Researcher: The target is dihydroneopterin aldolase from Desulfurobacteriaceae: MIKRSVFIEGMKLHVKCGVFEEERKLGVQVLIDIRVESTEFVDYQELYELIFKTASEMQFTYLEDLGEILLNKVRKRWNPECIEIKMTKLSVPFQHSFSKAGVNLIWKR

The starting nanobody is: QLQLVESGGGLVQAGGSMRLSCAASRNLDNLEMGWHRQAPGKQRELVAKIVLRSIFYADSVKGRFTISRDNTKNTVYLQMNSLKVEDTAVYYCAAYDFFDGEHYWGQGTQVTVSS

Modelled complex:
Amino acid sequence: MIKRSVFIEGMKLHVKCGVFEEERKLGVQVLIDIRVESTEFVDYQELYELIFKTASEMQFTYLEDLGEILLNKVRKRWNPECIEIKMTKLSVPFQHSFSKAGVNLIWKR
Amino acid sequence: QLQLVESGGGLVQAGGSMRLSCAASRNLDNLEMGWHRQAPGKQRELVAKIVLRSIFYADSVKGRFTISRDNTKNTVYLQMNSLKVEDTAVYYCAAYDFFDGEHYWGQGTQVTVSS
């Protein structure tokens, strides 16, 4: 059986999110990568707009919460077999020696 | 359709405490719940909101107010401690259903803090 998926990579969004107060007030830049495996047709423009609207309308302490909401919205809209979401913060307000940090959520039917 | 019913408002002395409740007509699973307030002559402002594990407070109430929810009772609470006269306002329960994009408001409950 051929498995089909639709993806968006490198979607850059400004999200009011973080454990630090300045991150929640000023926002941070987040890259979102998403893959959706579905037997139903998934329009990647519609997928983009769903992600953009969700991220723009809400505030979060934890990126995992944005991810969980996105998973639930995609599940309701397309009833997929699998969803993978990776969200990467492009900057953090502390000293570090890594190039990037983020969260990865996987949901599978 | 979502209905929100506030309760618990009234008169309280400065330095006192009060708990507001907001009962929702359905479960809270897909809702961002919050409290807003409007003082006389002022615009309505966010006080606190909760979605999943994320909780936010206005700077003016941090450390004094606590938002919480009981999913088994479909109810959101606002515990208000160390009340000040400037906390006097009508307090509104609000919900944002992040699946349908709709905003819902309760009728409001008056909180009056006397010196």

Where is the site?

Modeller: It spans the target's M58 to Y62 loop and helical residues including D65, E68, I69, N72, K73 and K76. All structures and outcomes here come from computation, not experiment. Numbering runs sequentially along each chain, without an antibody scheme.

Researcher: The start has no reliable pose, so the contacts of its CDR2 residue S54 are unknown. With S54->D, does it hold on any differently?

Modeller: Yes, it is predicted to lose hold. The pose remains uncertain, so contacts offer no explanation.

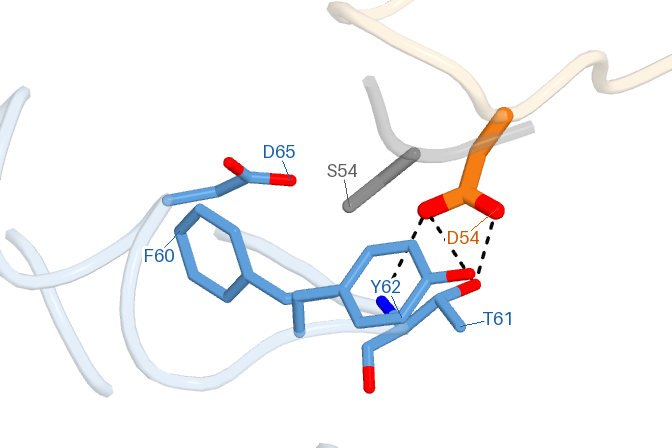
S54->D near target F60, T61, Y62 and D65, with the old side chain gray, the new one orange and target residues blue. Here and below, any dashes link polar atoms that lie close in one sampled model; the text counts only contacts that most of the models share.

Researcher: The contacts of F99, in CDR3, are also unknown. Could F99->E weaken the interaction?

Modeller: Yes, weaker binding is predicted, again without a dependable pose. The start remains the running best.

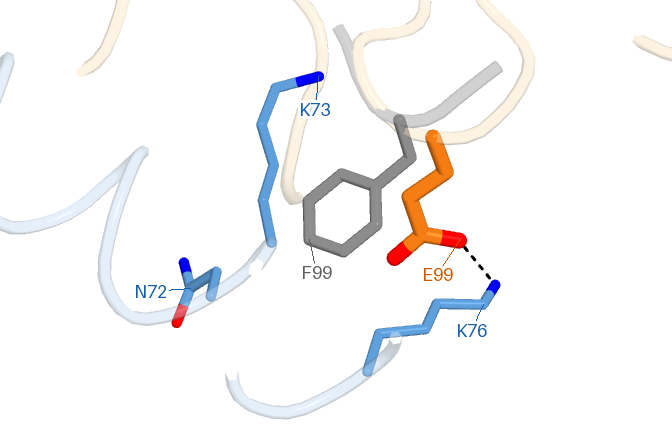
F99->E beside target N72, K73 and K76.

Researcher: Back at the binder's unplaced S54, is binding tighter or looser after S54->V?

Modeller: Looser, by prediction, and the pose is still unresolved. Neither an acid nor a branched hydrophobe helps, which may mean serine's small hydroxyl suits this position.

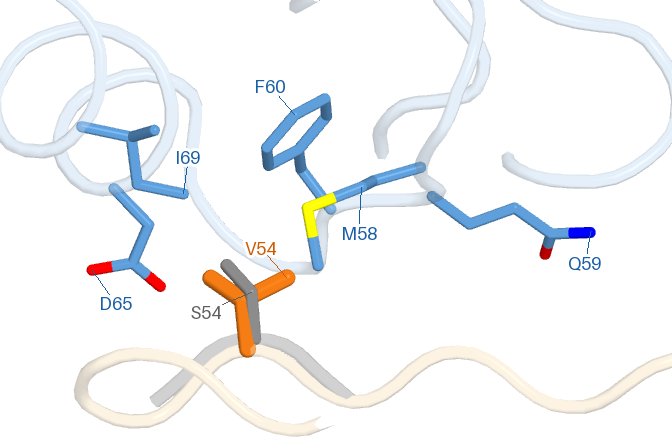
S54->V, with the old binder laid onto the new pose, near target M58, Q59, F60, D65 and I69.

Researcher: Could F99->L, at the other unplaced position, cost the binder some grip?

Modeller: No, the modelled grip tightens greatly, making this the running best. There is now a credible pose, with L99 against target N72, K73 and K76. Leucine may fit among the lysines' hydrocarbon stems better than a rigid ring or a charged glutamate.

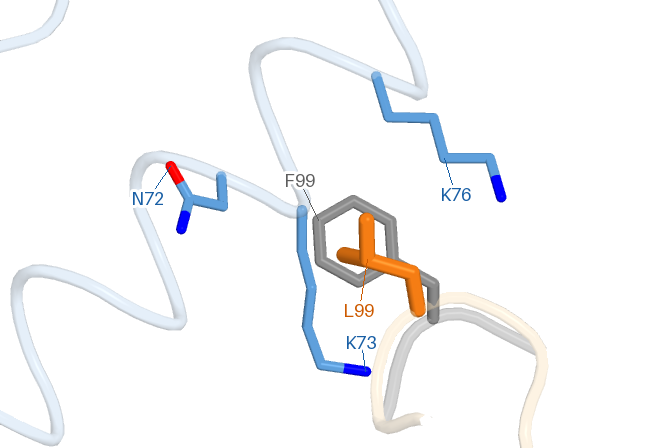
F99->L beside target N72, K73 and K76.

Researcher: Next door, binder F98 rests on target M58 and I69, with a backbone hydrogen bond to K73. Is F98->E an upgrade?

Modeller: No, it's a large predicted downgrade. The pose becomes unreliable, plausibly because a carboxylate is a poor cover for that hydrophobic patch.

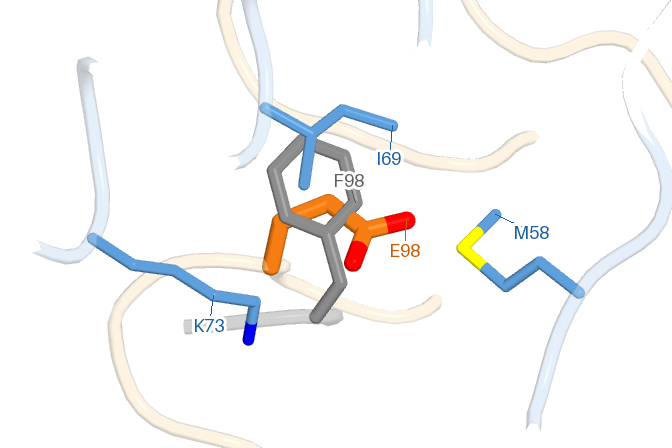
F98->E beside target M58, I69 and K73.

Researcher: V51 in CDR2 also touches target M58. What happens with V51->F?

Modeller: Binding is expected to deteriorate sharply. No clear pose survives, and the ring may simply be too large for the space.

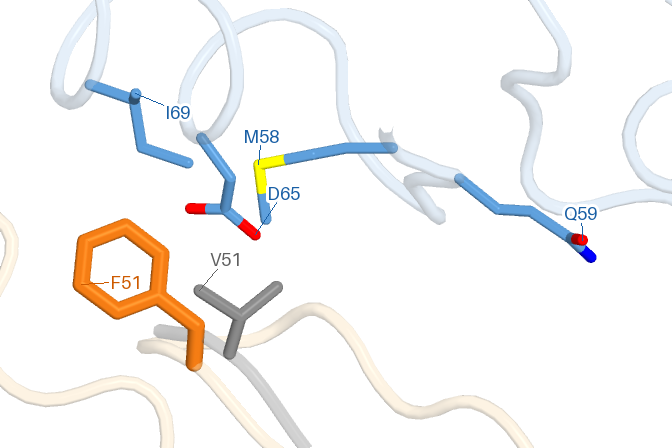
V51->F among target M58, Q59, D65 and I69.

Researcher: R53 in CDR2 lies against target Y62 and D65, forms salt bridges with D65 and E68, and has a backbone hydrogen bond to D65. Does R53->H change the hold?

Modeller: Not really; it is predicted to be about the same, so arginine stays. Histidine keeps the Y62 contact and backbone bond, and adds a hydrogen bond to D65. The salt bridges appear replaceable.

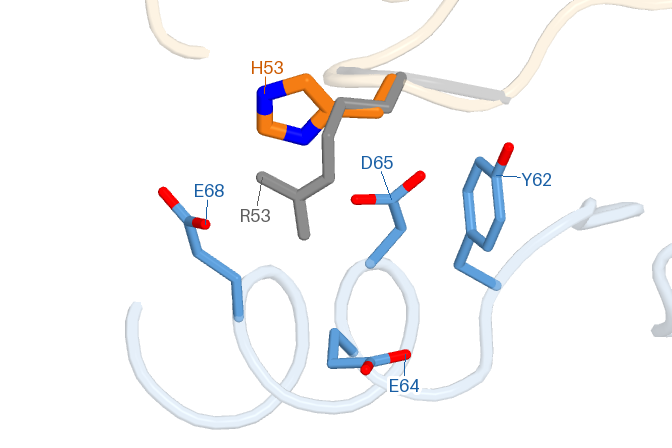
R53->H near target Y62, E64, D65 and E68.

Researcher: Also in CDR2, the I55 backbone bonds to target T61, and F56 leans on target Q59. Could I55->R with F56->S weaken the interaction?

Modeller: Yes, the pair is predicted to weaken it severely. The binder has no trustworthy placement, and this round cannot separate the two swaps.

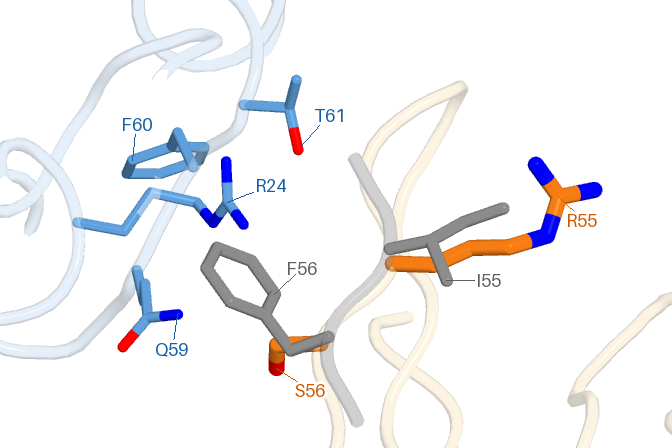
I55->R and F56->S near target R24, Q59, F60 and T61.

Researcher: G101 in CDR3 has no consistent contact. Tighter or looser after G101->E?

Modeller: Tighter in the predictions, so it joins L99 in the running best. The glutamate lies against target K53 and forms salt bridges with that lysine and K73. Those attractions probably outweigh repulsion from nearby target E57.

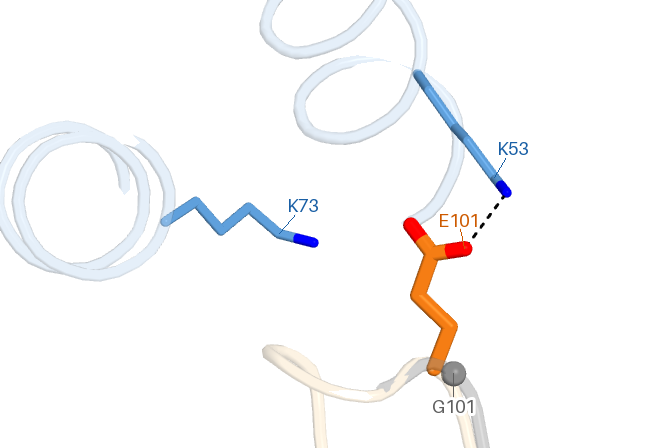
G101->E beside target K53 and K73.

Researcher: Binder R53 still meets target Y62, D65 and E68. Binder S54 nestles against target F60 and T61, hydrogen bonding to D65 and the T61 backbone. Could R53->Y with S54->Y cost some grip?

Modeller: Yes, the computed grip loosens greatly, leaving no convincing pose. Tyrosine may overcrowd the serine's niche, though either swap could be responsible.

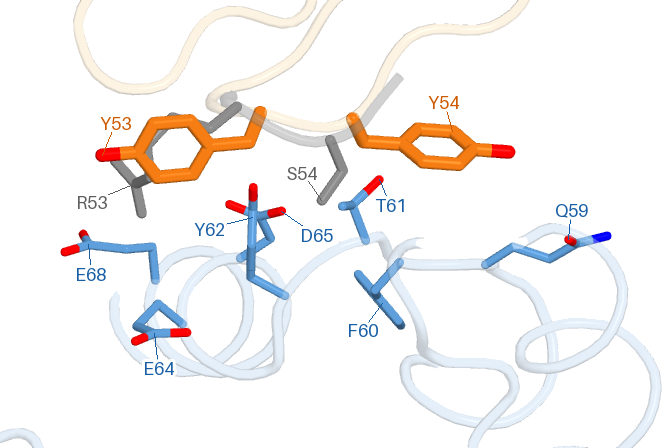
R53->Y and S54->Y near target F60, T61, Y62, D65 and E68.

Researcher: Binder R53 has those same partners, and F98 touches target M58, I69 and K73. Is R53->K with F98->Y an upgrade?

Modeller: Yes, it's a predicted upgrade, and both carry forward. Lysine keeps the contact with target Y62 and the backbone bond to D65 but lacks the salt bridges, while tyrosine retains phenylalanine's contacts. Backbone bonds also appear from binder I55 to target T61 and from binder L99 to target K76. The loops may sit better, but neither swap can take sole credit.

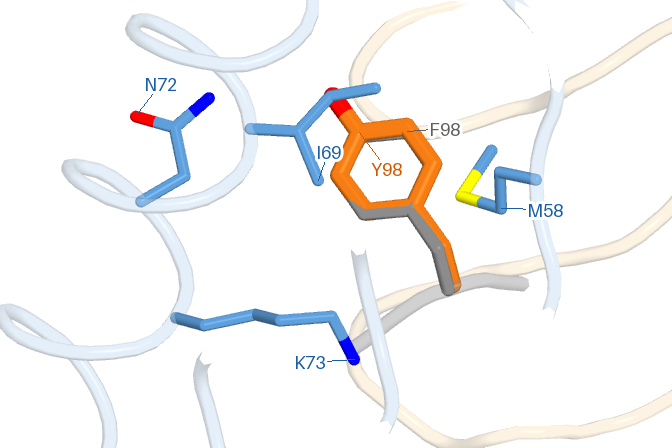
F98->Y beside target M58, I69, N72 and K73.

Researcher: With binder K53 now against target Y62, what happens after K53->G?

Modeller: Predicted binding deteriorates badly. The backbone bond to target D65 persists, but the Y62 contact goes. Arginine, histidine and lysine all supply that packing, so it probably matters; glycine may also slacken the loop.

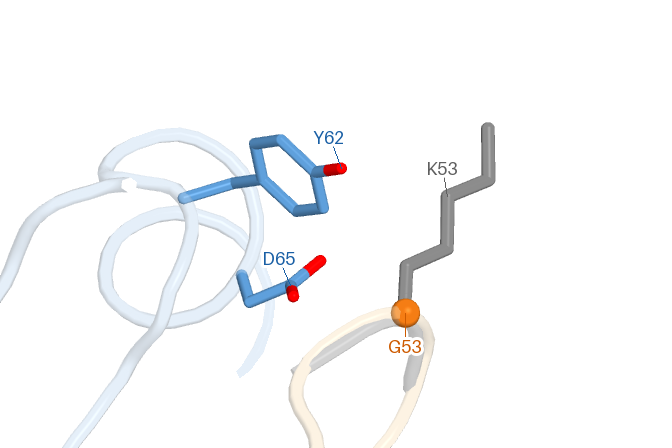
K53->G in the binder, beside target Y62 and D65.

Researcher: Binder F56 now has no regular partner, while Y98 covers target M58, I69 and K73. With F56->I and Y98->F, does the binder hold on differently?

Modeller: Not really; the modelled hold is similar, and the running best stands. I56 reaches target Q59, and binder V51 gains target F60. F98 loses its packing against target K73 but keeps the backbone bond. The effects could be small or could cancel.

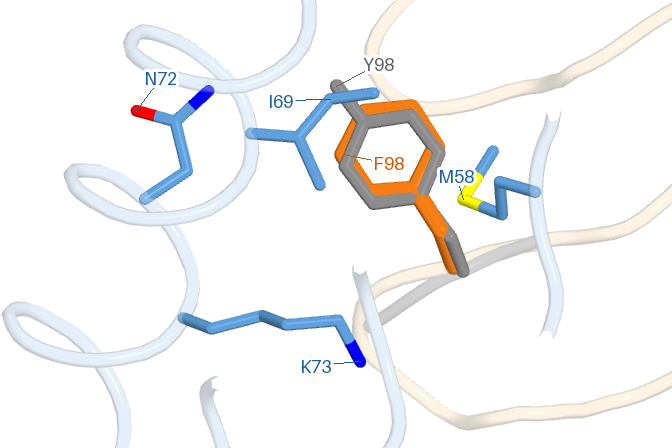
Y98->F beside target M58, I69, N72 and K73.

Researcher: Could Y98->N, over that same patch, weaken the interaction?

Modeller: Yes, it is expected to weaken it greatly. Asparagine keeps target I69 and K73 but loses M58. Binder V51 gains target F60, and binder K62 no longer sits near the like charge of target K25, yet these do not compensate. As with glutamate here, the likely problem is losing the aromatic cover on M58.

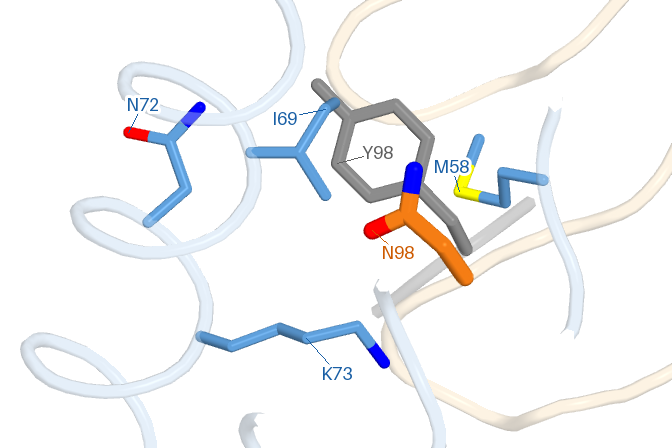
Y98->N beside target M58, I69, N72 and K73.

Researcher: L52 in CDR2 sits against target D65, E68 and I69. Tighter or looser after L52->G?

Modeller: Far looser, as modelled. Glycine only grazes D65. Binder N30 gains contact with target N72, but binder I55 loses its bond to target T61, and binder D59 loses both a salt bridge with target K25 and an unfavorable approach to E21. Leucine's bulk probably helps seat the binder on the helix.

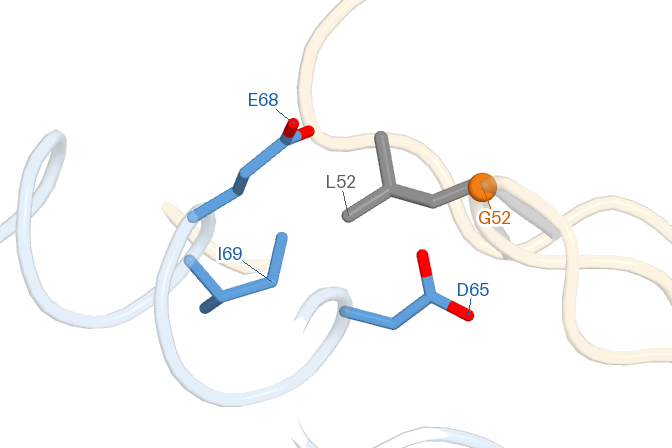
L52->G beside target D65, E68 and I69.

Researcher: Binder F56 still lacks a lasting contact. Could F56->S alone cost some grip?

Modeller: No, the predicted grip stays about as before, and phenylalanine is retained. Serine just brushes target Q59. This points to I55->R as the trouble in the earlier pair, although the running best has changed since then.

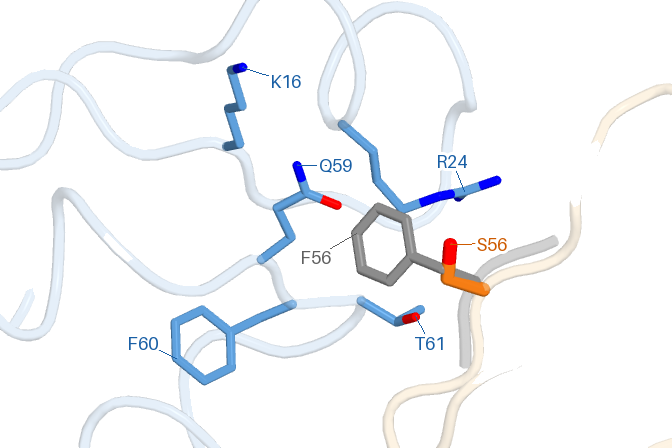
F56->S near target K16, R24, Q59, F60 and T61.

Researcher: Which design ranks best overall?

Modeller: The one carrying R53->K, F98->Y, F99->L and G101->E, with a well-defined modelled interface and far better predicted binding than the start: QLQLVESGGGLVQAGGSMRLSCAASRNLDNLEMGWHRQAPGKQRELVAKIVLKSIFYADSVKGRFTISRDNTKNTVYLQMNSLKVEDTAVYYCAAYDYLDEEHYWGQGTQVTVSS

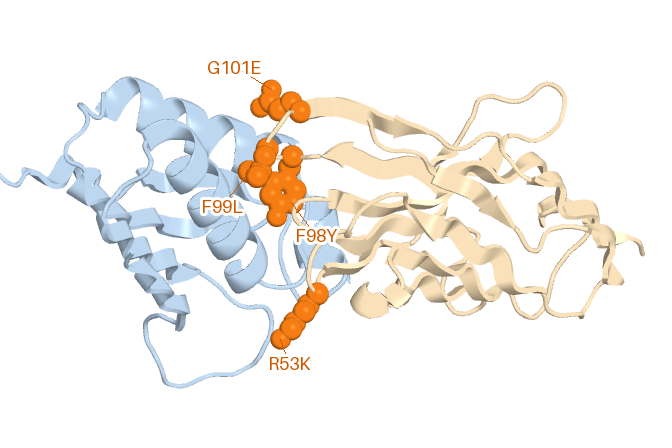
The whole final complex, with the target pale blue, the binder pale orange and side chains that differ from the start as orange spheres.

Researcher: What does this target want from a binder?

Modeller: The predictions favor an interface carried by CDR2 and CDR3. In CDR2, that means a compact hydrophobe at 51 against target M58, leucine's bulk at 52 against the helix, a side chain such as lysine at 53 that reaches target Y62, and serine at 54 to hydrogen bond with the target's loop and D65. Binder position 56 seems tolerant.

In CDR3, they favor an aromatic ring at 98 over target M58 and I69, leucine at 99 against target N72, K73 and K76, and an acid at 101 to pair with target K53 and K73.

On the binder, they argue against glycine at 52 or 53, phenylalanine at 51 or 99, aspartate or valine at 54, glutamate at 98 or 99, and asparagine at 98. Tyrosines at both 53 and 54 also fare poorly, and arginine at 55 is suspect, though it appears only alongside another swap.